Q: The target is a bacterial DUF3277 family protein: MGQVKTYNAKEVTIACGSHLVTGLADDSFVSMESGGDGITYKYGCDGEIARAVSPNNTLLIKVTLLQTSDSNSFFQKQHNIDMSPGGDGTFPIMVKDMRGGLLAQADQAWVTKPATRVRGKESNNNEWEIQTGEATMEE

The starting minibinder is: SRMKLMMEFLNFLAGAFGNGGEFDDEEFRKFLKDNEENFEDASDKDFFMDVYNDFKKAAKEAEDEDDYDKAQQAVEKALDKFAEQN

Here is the predicted structure of the unmutated complex.
């Protein structure tokens, strides 16, 4: 049974490799869904399936960033590398609460698609979807 | 691994800063203690102490958001180099 957990953006910290995610939109949520589909596919420039991941113990993570966030450039760069021939735009990801409690961790994660423009209360924001490989999710 | 140690440090900085911008040296010492087994030697510990103290100083001296962004970018660049050392 898949489970979705949501956290107020002010309650979590997200590290992606050496990049600390900043500019999470106020009043937004970080969502993490476990128990997703059995196989995740990513196509390279030659059209071949580049990646498959076991359905158990993976996470689909969604974050909403202000358009001015430098993290938009990070996620877009990683996605562009992934779409390049022979590129590997994956990164490890670690999500913690503000007291240092581990919420989620994966050795490999990647941006699945370009950002989706979403309407905020006072501004437009970018939603990024991040798929992980095998992950740990704490209660 | 050096990558996980780096991410632990980044999450610590974000949490410490999110508490109203006050740096909690006790929480930094806890970070060092909790990760002691992952340091190869004292130079790793010294590295994180230097980066933490440099960031604290730069953040306190920042006059605008650009100065703060530069301080954060300097941390990320230092951590990239740390992670590349095997």
């Amino acid at each position: 049974m898949g489970q979705v957990k949501t956290y107020n953006a002010k309650e979590v910290t997200i590290a992606c490799g050496s990049h600390l995610v900043t500019g999470l939109a106020d009043d937004s949520f970080v969502s993490m869904e476990s128990g997703g589909d059995g196989i995740t596919y990513k196509y390279g420039c030659d059209g071949e399936i580049a990646r498959a991941v076991s359905p158990n113990n993976t996470l689909l993570i969604k974050v909403t960033l202000l358009q001015t966030s430098d993290s938009n450039s990070f996620f877009q760069k990683q996605h562009n590398i992934d779409m390049s021939p022979g590129g590997d735009g994956t990164f490890p990801i670690m999500v913690k609460d503000m007291r240092g409690g581990l919420l989620a961790q994966a050795d490999q994660a990647w941006v699945t698609k370009p950002a989706t423009r979403v309407r905020g209360k006072e501004s437009n924001n970018n939603e990024w979807e991040i798929q992980t490989g095998e992950a740990t999710m704490e209660e | 691994s050096r990558m996980k140690l780096m991410m632990e440090f980044l999450n610590f900085l974000a949490g410490a800063f999110g508490n109203g911008g006050e740096f909690d040296d006790e929480e930094f010492r806890k970070f060092l203690k909790d990760n002691e087994e992952n340091f190869e030697d004292a130079s790793d510990k010294d590295f994180f102490m230097d980066v933490y103290n440099d960031f604290k100083k730069a953040a306190k001296e920042a006059e605008d958001e650009d100065d703060y962004d530069k301080a954060q970018q300097a941390v990320e660049k230092a951590l990239d180099k740390f992670a590349e050392q095997n």

A: All structures and binding effects here are computed, not measured.

Q: The binder's L10, in helix 1, rests against target A15, S18 and L20. Which way does L10Q shift affinity?

A: Sharply downward, by prediction. No reliable binding pose emerges, probably because polar glutamine suits this largely nonpolar patch poorly.

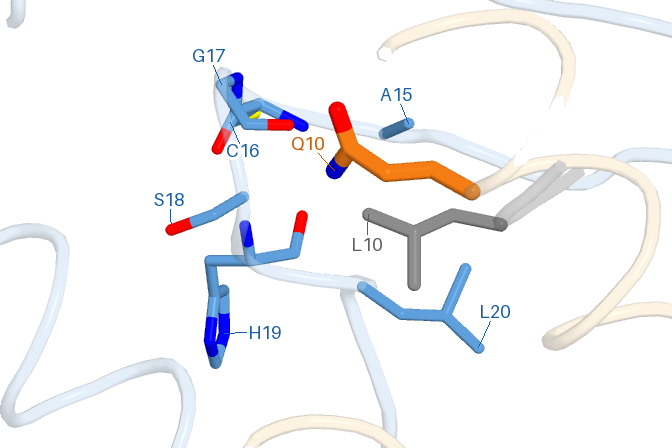
L10Q overlaid on the parent's pose, with the old side chain gray, the new one orange and target residues, including A15, S18 and L20, blue. In every panel, a dashed line is a polar contact in that particular model; the text goes by what most predictions agree on, which may be fewer bonds.

Q: Binder G15 only grazes target T13 and M98. Should G15I be avoided?

A: No, predicted binding improves, and this becomes the parent sequence. Isoleucine settles against target M98, and that hydrophobic contact apparently outweighs losing binder N11's hydrogen bond to the target's T13 backbone.

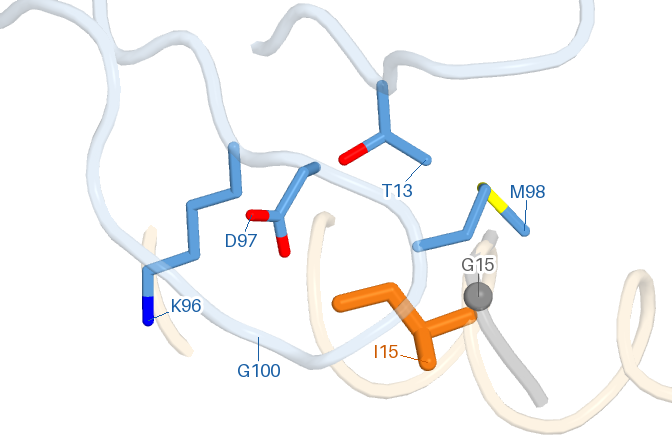
G15I near target T13, K96 and M98.

Q: In helix 4, binder E76 hydrogen-bonds to target H19 and the L20 backbone. Could E76S boost affinity?

A: No, predicted binding falls steeply, with no dependable pose. Serine is probably too short to keep bonds that this parent sequence relies on.

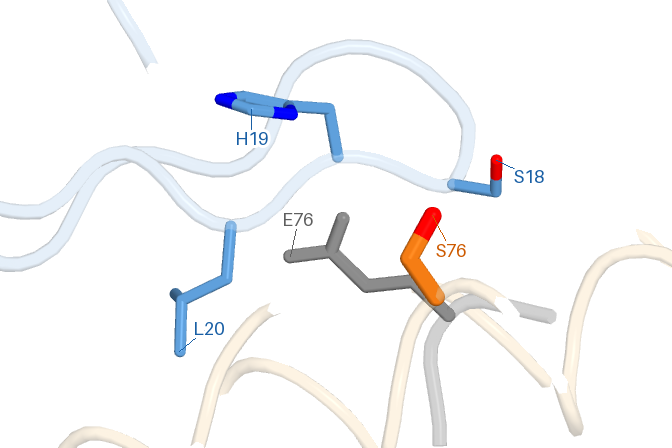
E76S near target S18, H19 and L20.

Q: Binder E8 touches target M94 and forms a salt bridge with K96. Where does E8K move affinity?

A: Far downward in the prediction, leaving no convincing pose. Reversing the charge likely turns attraction to target K96 into repulsion.

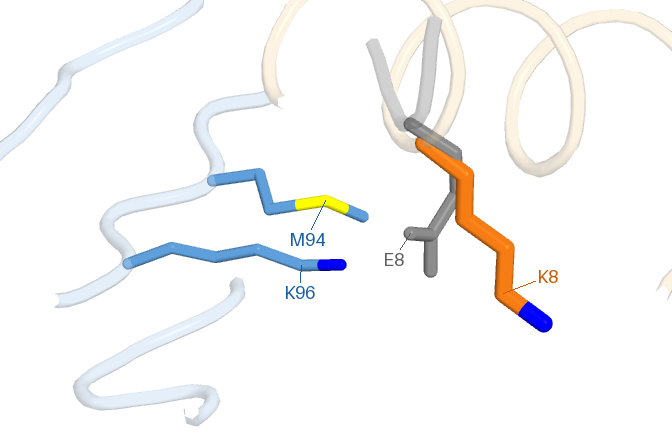
E8K overlaid on the parent's pose, near target M94 and K96.

Q: Binder N11 hydrogen-bonds to target T13 and the M94 backbone, and touches K96. Should N11Y be avoided?

A: Yes, modelled binding drops greatly, and the pose becomes uncertain. The bulky ring probably cannot fit where the small amide bonds.

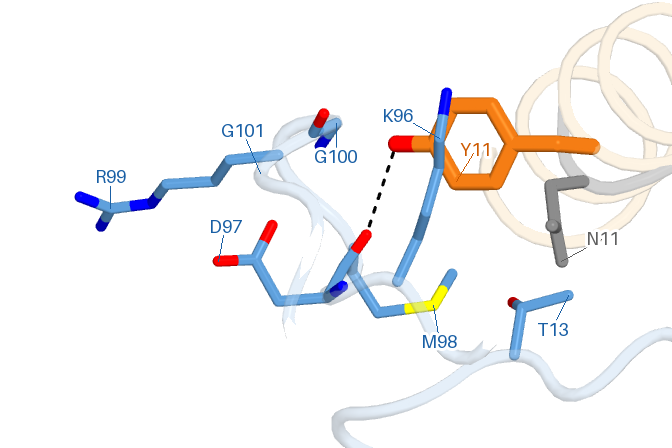
N11Y near target T13, K96 and M98.

Q: Could E76Q boost binding, given that glutamate's bonds to target H19 and L20?

A: No, predicted binding weakens. Glutamine bonds to the target's S18 and L20 backbones and touches H19 without hydrogen-bonding to it, suggesting that the carboxylate is the better histidine partner here.

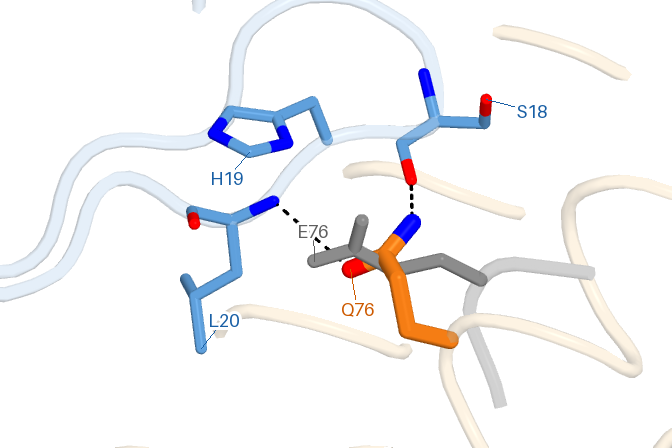
E76Q near target S18, H19 and L20.

Q: Binder Q73 hydrogen-bonds to target D70. Which way does Q73Y shift affinity?

A: Neither way; predicted affinity is about level, and the parent sequence stays. Tyrosine finds no lasting contact, so the original bond seems to contribute little.

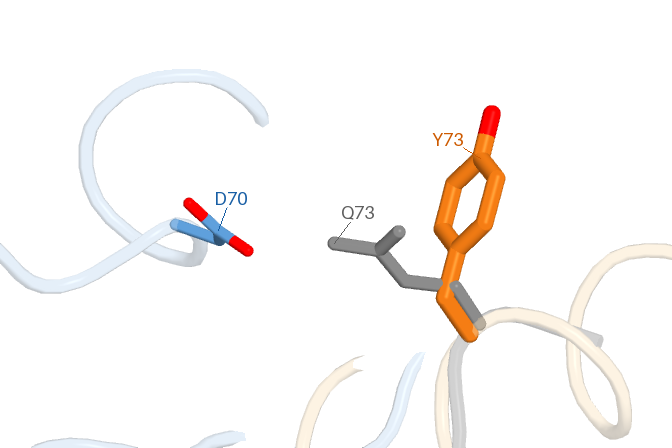
Q73Y near target D70.

Q: Should N11S be avoided? It shortens the side chain bonded to target T13 and M94.

A: Yes, predicted binding drops. Serine still touches target K96 but loses those bonds, probably for lack of reach. Binder L10 also loses contact with target L20.

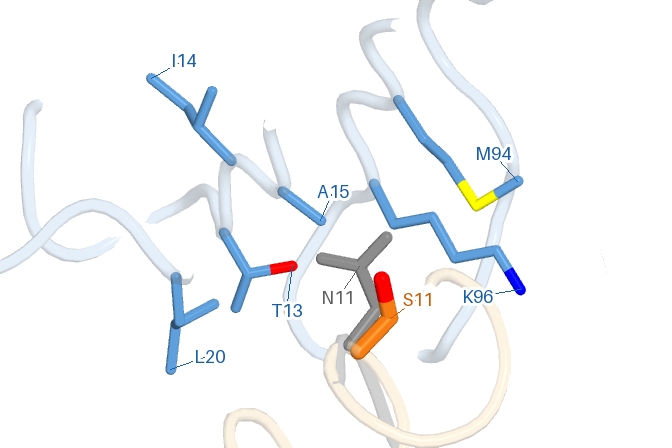
N11S near target T13, M94 and K96.

Q: Binder E8 pairs with target K96, while binder L79 just brushes target S18. Could E8R+L79M boost affinity?

A: No, computed binding is far weaker, with no trustworthy pose. Another positive charge facing target K96 is the likely cause, though this trial cannot separate the replacements.

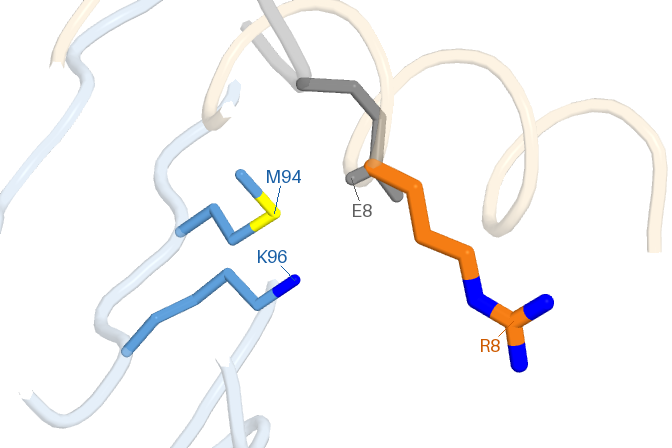
E8R near target M94 and K96.

Q: Binder N11 bonds to target T13 and M94, and binder N19 to the target's M98 backbone. Where does N11F+N19T take affinity?

A: Steeply down, by prediction, without a settled pose. Phenylalanine may crowd the site, as suspected for tyrosine, but N19T could also contribute.

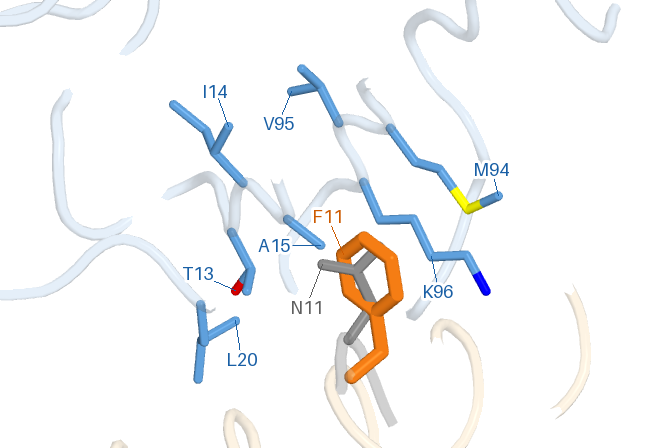
N11F near target T13, M94 and K96.

Q: Binder Q72 hydrogen-bonds to the target's L20 backbone. Should Q72M be avoided?

A: No, it boosts predicted binding and joins the parent sequence. Methionine lies against target L20, and binder M7 gains contact with target C16. Covering the leucine is apparently worth more than bonding to its backbone.

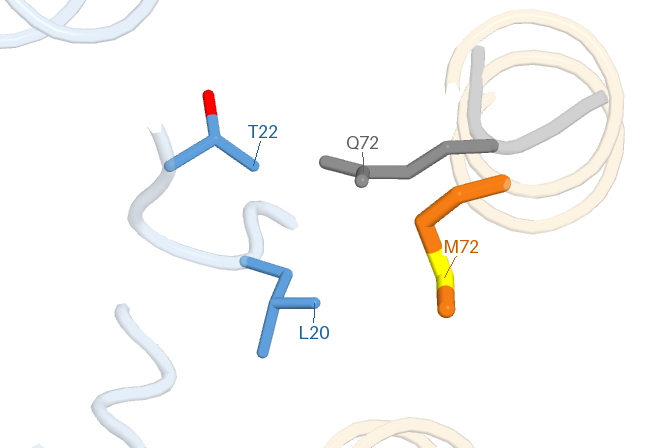
Q72M near target L20 and T22.

Q: Could N11L boost affinity, exchanging the amide bonded to target T13 and M94 for a similarly sized hydrocarbon?

A: No, it is predicted to reduce binding. Leucine touches target T13, I14, A15, M94 and K96, while binder M7 loses target C16 and binder L10 loses target A15. Packing seemingly cannot substitute for asparagine's hydrogen bonds.

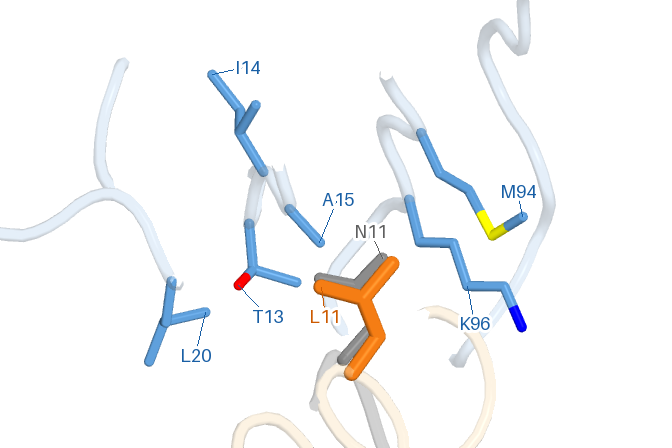
N11L near target T13, A15, M94 and K96.

Q: Binder M7 nestles among target A15, C16, G17, P92, I93 and M94. Which way does M7N shift affinity?

A: Downward; expected affinity falls greatly. Asparagine keeps target A15 and G17, bonding to the latter's backbone, but loses the rest. It is probably too short and polar to fill this patch.

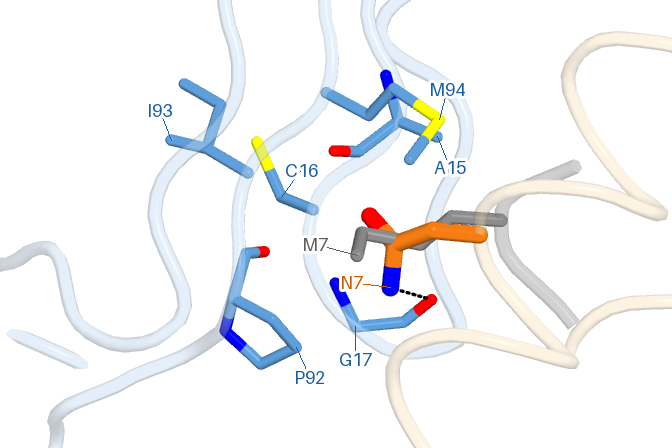
M7N near target A15, G17, P92 and M94.

Q: Binder M7 fills that patch, and binder I15 leans on target K96 and M98. Should M7Q+I15T be avoided?

A: Yes, predicted binding drops sharply, and no clear pose remains. Both replacements make nonpolar contacts more polar, a plausible cause, though their shares are unknown.

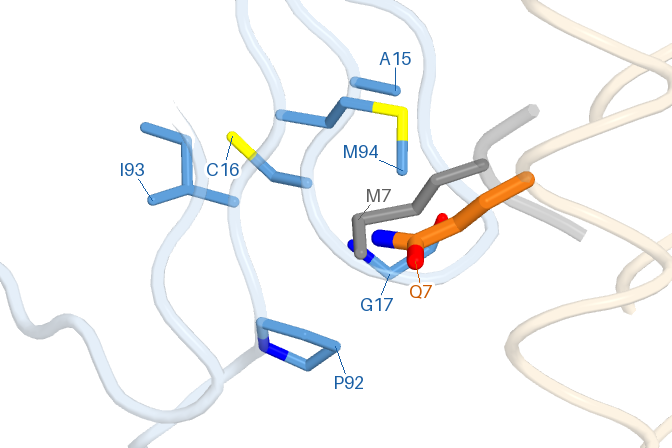
M7Q near target A15, G17, P92 and M94.

Q: Binder D69 has no stable contact, and binder Q73 bonds to target D70. Could D69E+Q73R boost affinity?

A: Yes, predicted binding rises, and both enter the parent sequence. E69 hydrogen-bonds to target T22 and the D70 backbone, despite the nearby like charge. R73 forms a salt bridge with target D70 and bonds to H19, T22, S71 and the L20 backbone.

Binder Y68 and E76 gain contacts, while M7 and L10 lose some. The longer side chains' polar network probably explains the gain, but neither replacement can be credited alone.

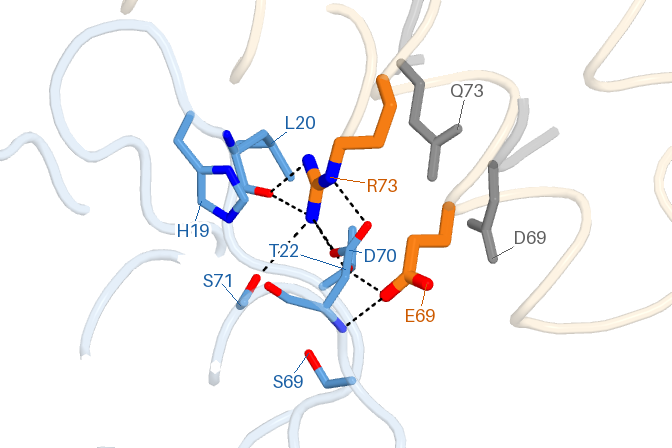
D69E+Q73R near target H19, T22, D70 and S71.

Q: Binder L10 now touches target S18 and L20. Where does L10I move affinity?

A: Computed affinity is about unchanged, so the parent sequence keeps leucine. Isoleucine retains only target L20. Binder E76 moves its bond from target L20 to H19, and binder L79 and D80 engage target S18, perhaps compensating.

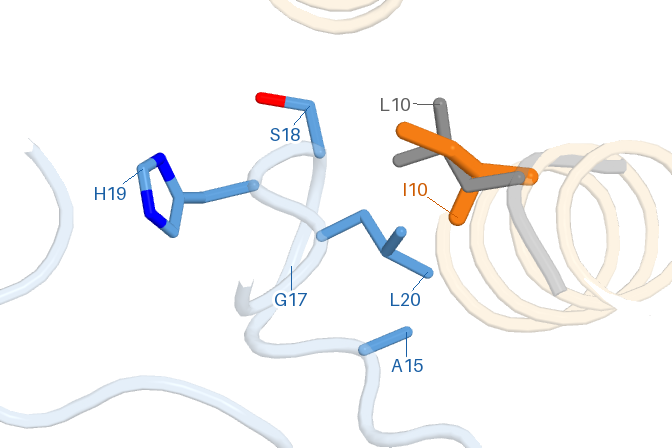
L10I near target S18 and L20.

Q: Binder A14 sits against target T13 and L20. Should A14L be avoided?

A: Yes, modelled binding drops greatly. Leucine touches the same residues, but target M94 loses its contact with binder K4 and its bond to binder N11, and target T22 loses binder Y68. Although binder E76 and D80 gain hydrogen bonds, the extra bulk probably nudges the interface out of place.

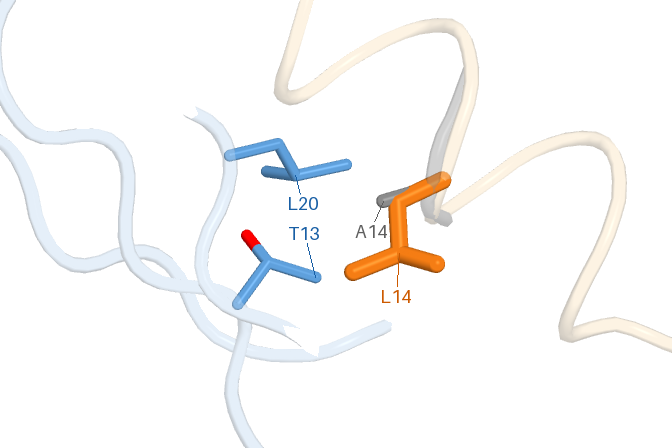
A14L near target T13 and L20.

Q: Binder E76 now touches target S18 and H19 and bonds to the L20 backbone. Could E76S boost affinity in this parent sequence?

A: No, predicted binding stays about level, and E76 is kept. Serine bonds to the target's S18 backbone. Binder R73 loses its bonds to target H19 and L20, while binder M7 and L10 regain contacts. The replacements adopted since the earlier E76S trial may leave helix 4 less dependent on glutamate.

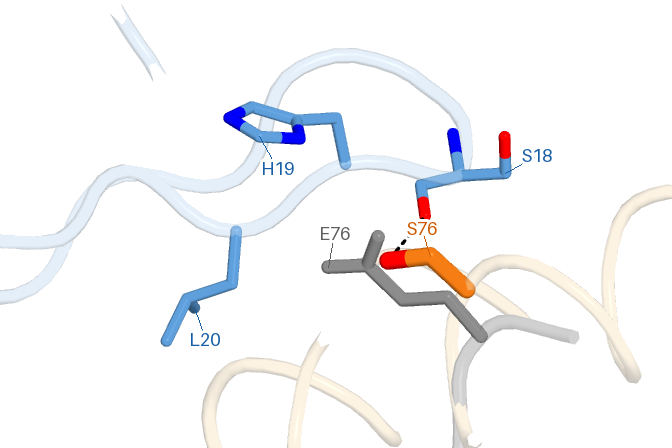
E76S near target S18, H19 and L20.

Q: Which design is best overall?

A: G15I+D69E+Q72M+Q73R, which has a confidently modelled interface and is predicted to bind far better than the start: SRMKLMMEFLNFLAIAFGNGGEFDDEEFRKFLKDNEENFEDASDKDFFMDVYNDFKKAAKEAEDEDDYEKAMRAVEKALDKFAEQN

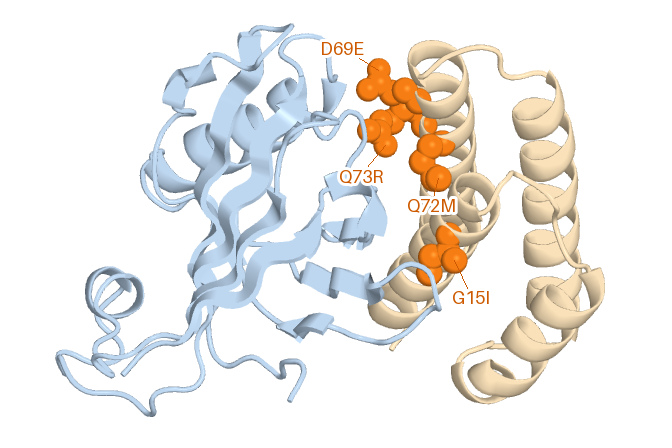
The final complex, with the target pale blue, the binder pale orange and side chains differing from the start as orange spheres.

Q: What does this target want from a binder?

A: On helix 1, the predictions favor nonpolar side chains: methionine at 7 for the target patch around A15, P92 and M94, leucine or isoleucine at 10 for target L20, and isoleucine at 15 for target M98. Between them, they favor glutamate at 8 opposite target K96, asparagine at 11 bonding to target T13 and M94, and a small alanine at 14.

On helix 4, they favor methionine at 72 against target L20, and glutamate at 69 together with arginine at 73 around target T22 and D70. Glutamate is the safer choice at 76, with serine tolerated only in the later parent sequence.

They disfavor polar replacements at 7 and 10, positive charge at 8, bulk at 14, and shorter, aromatic or nonpolar substitutes for asparagine at 11.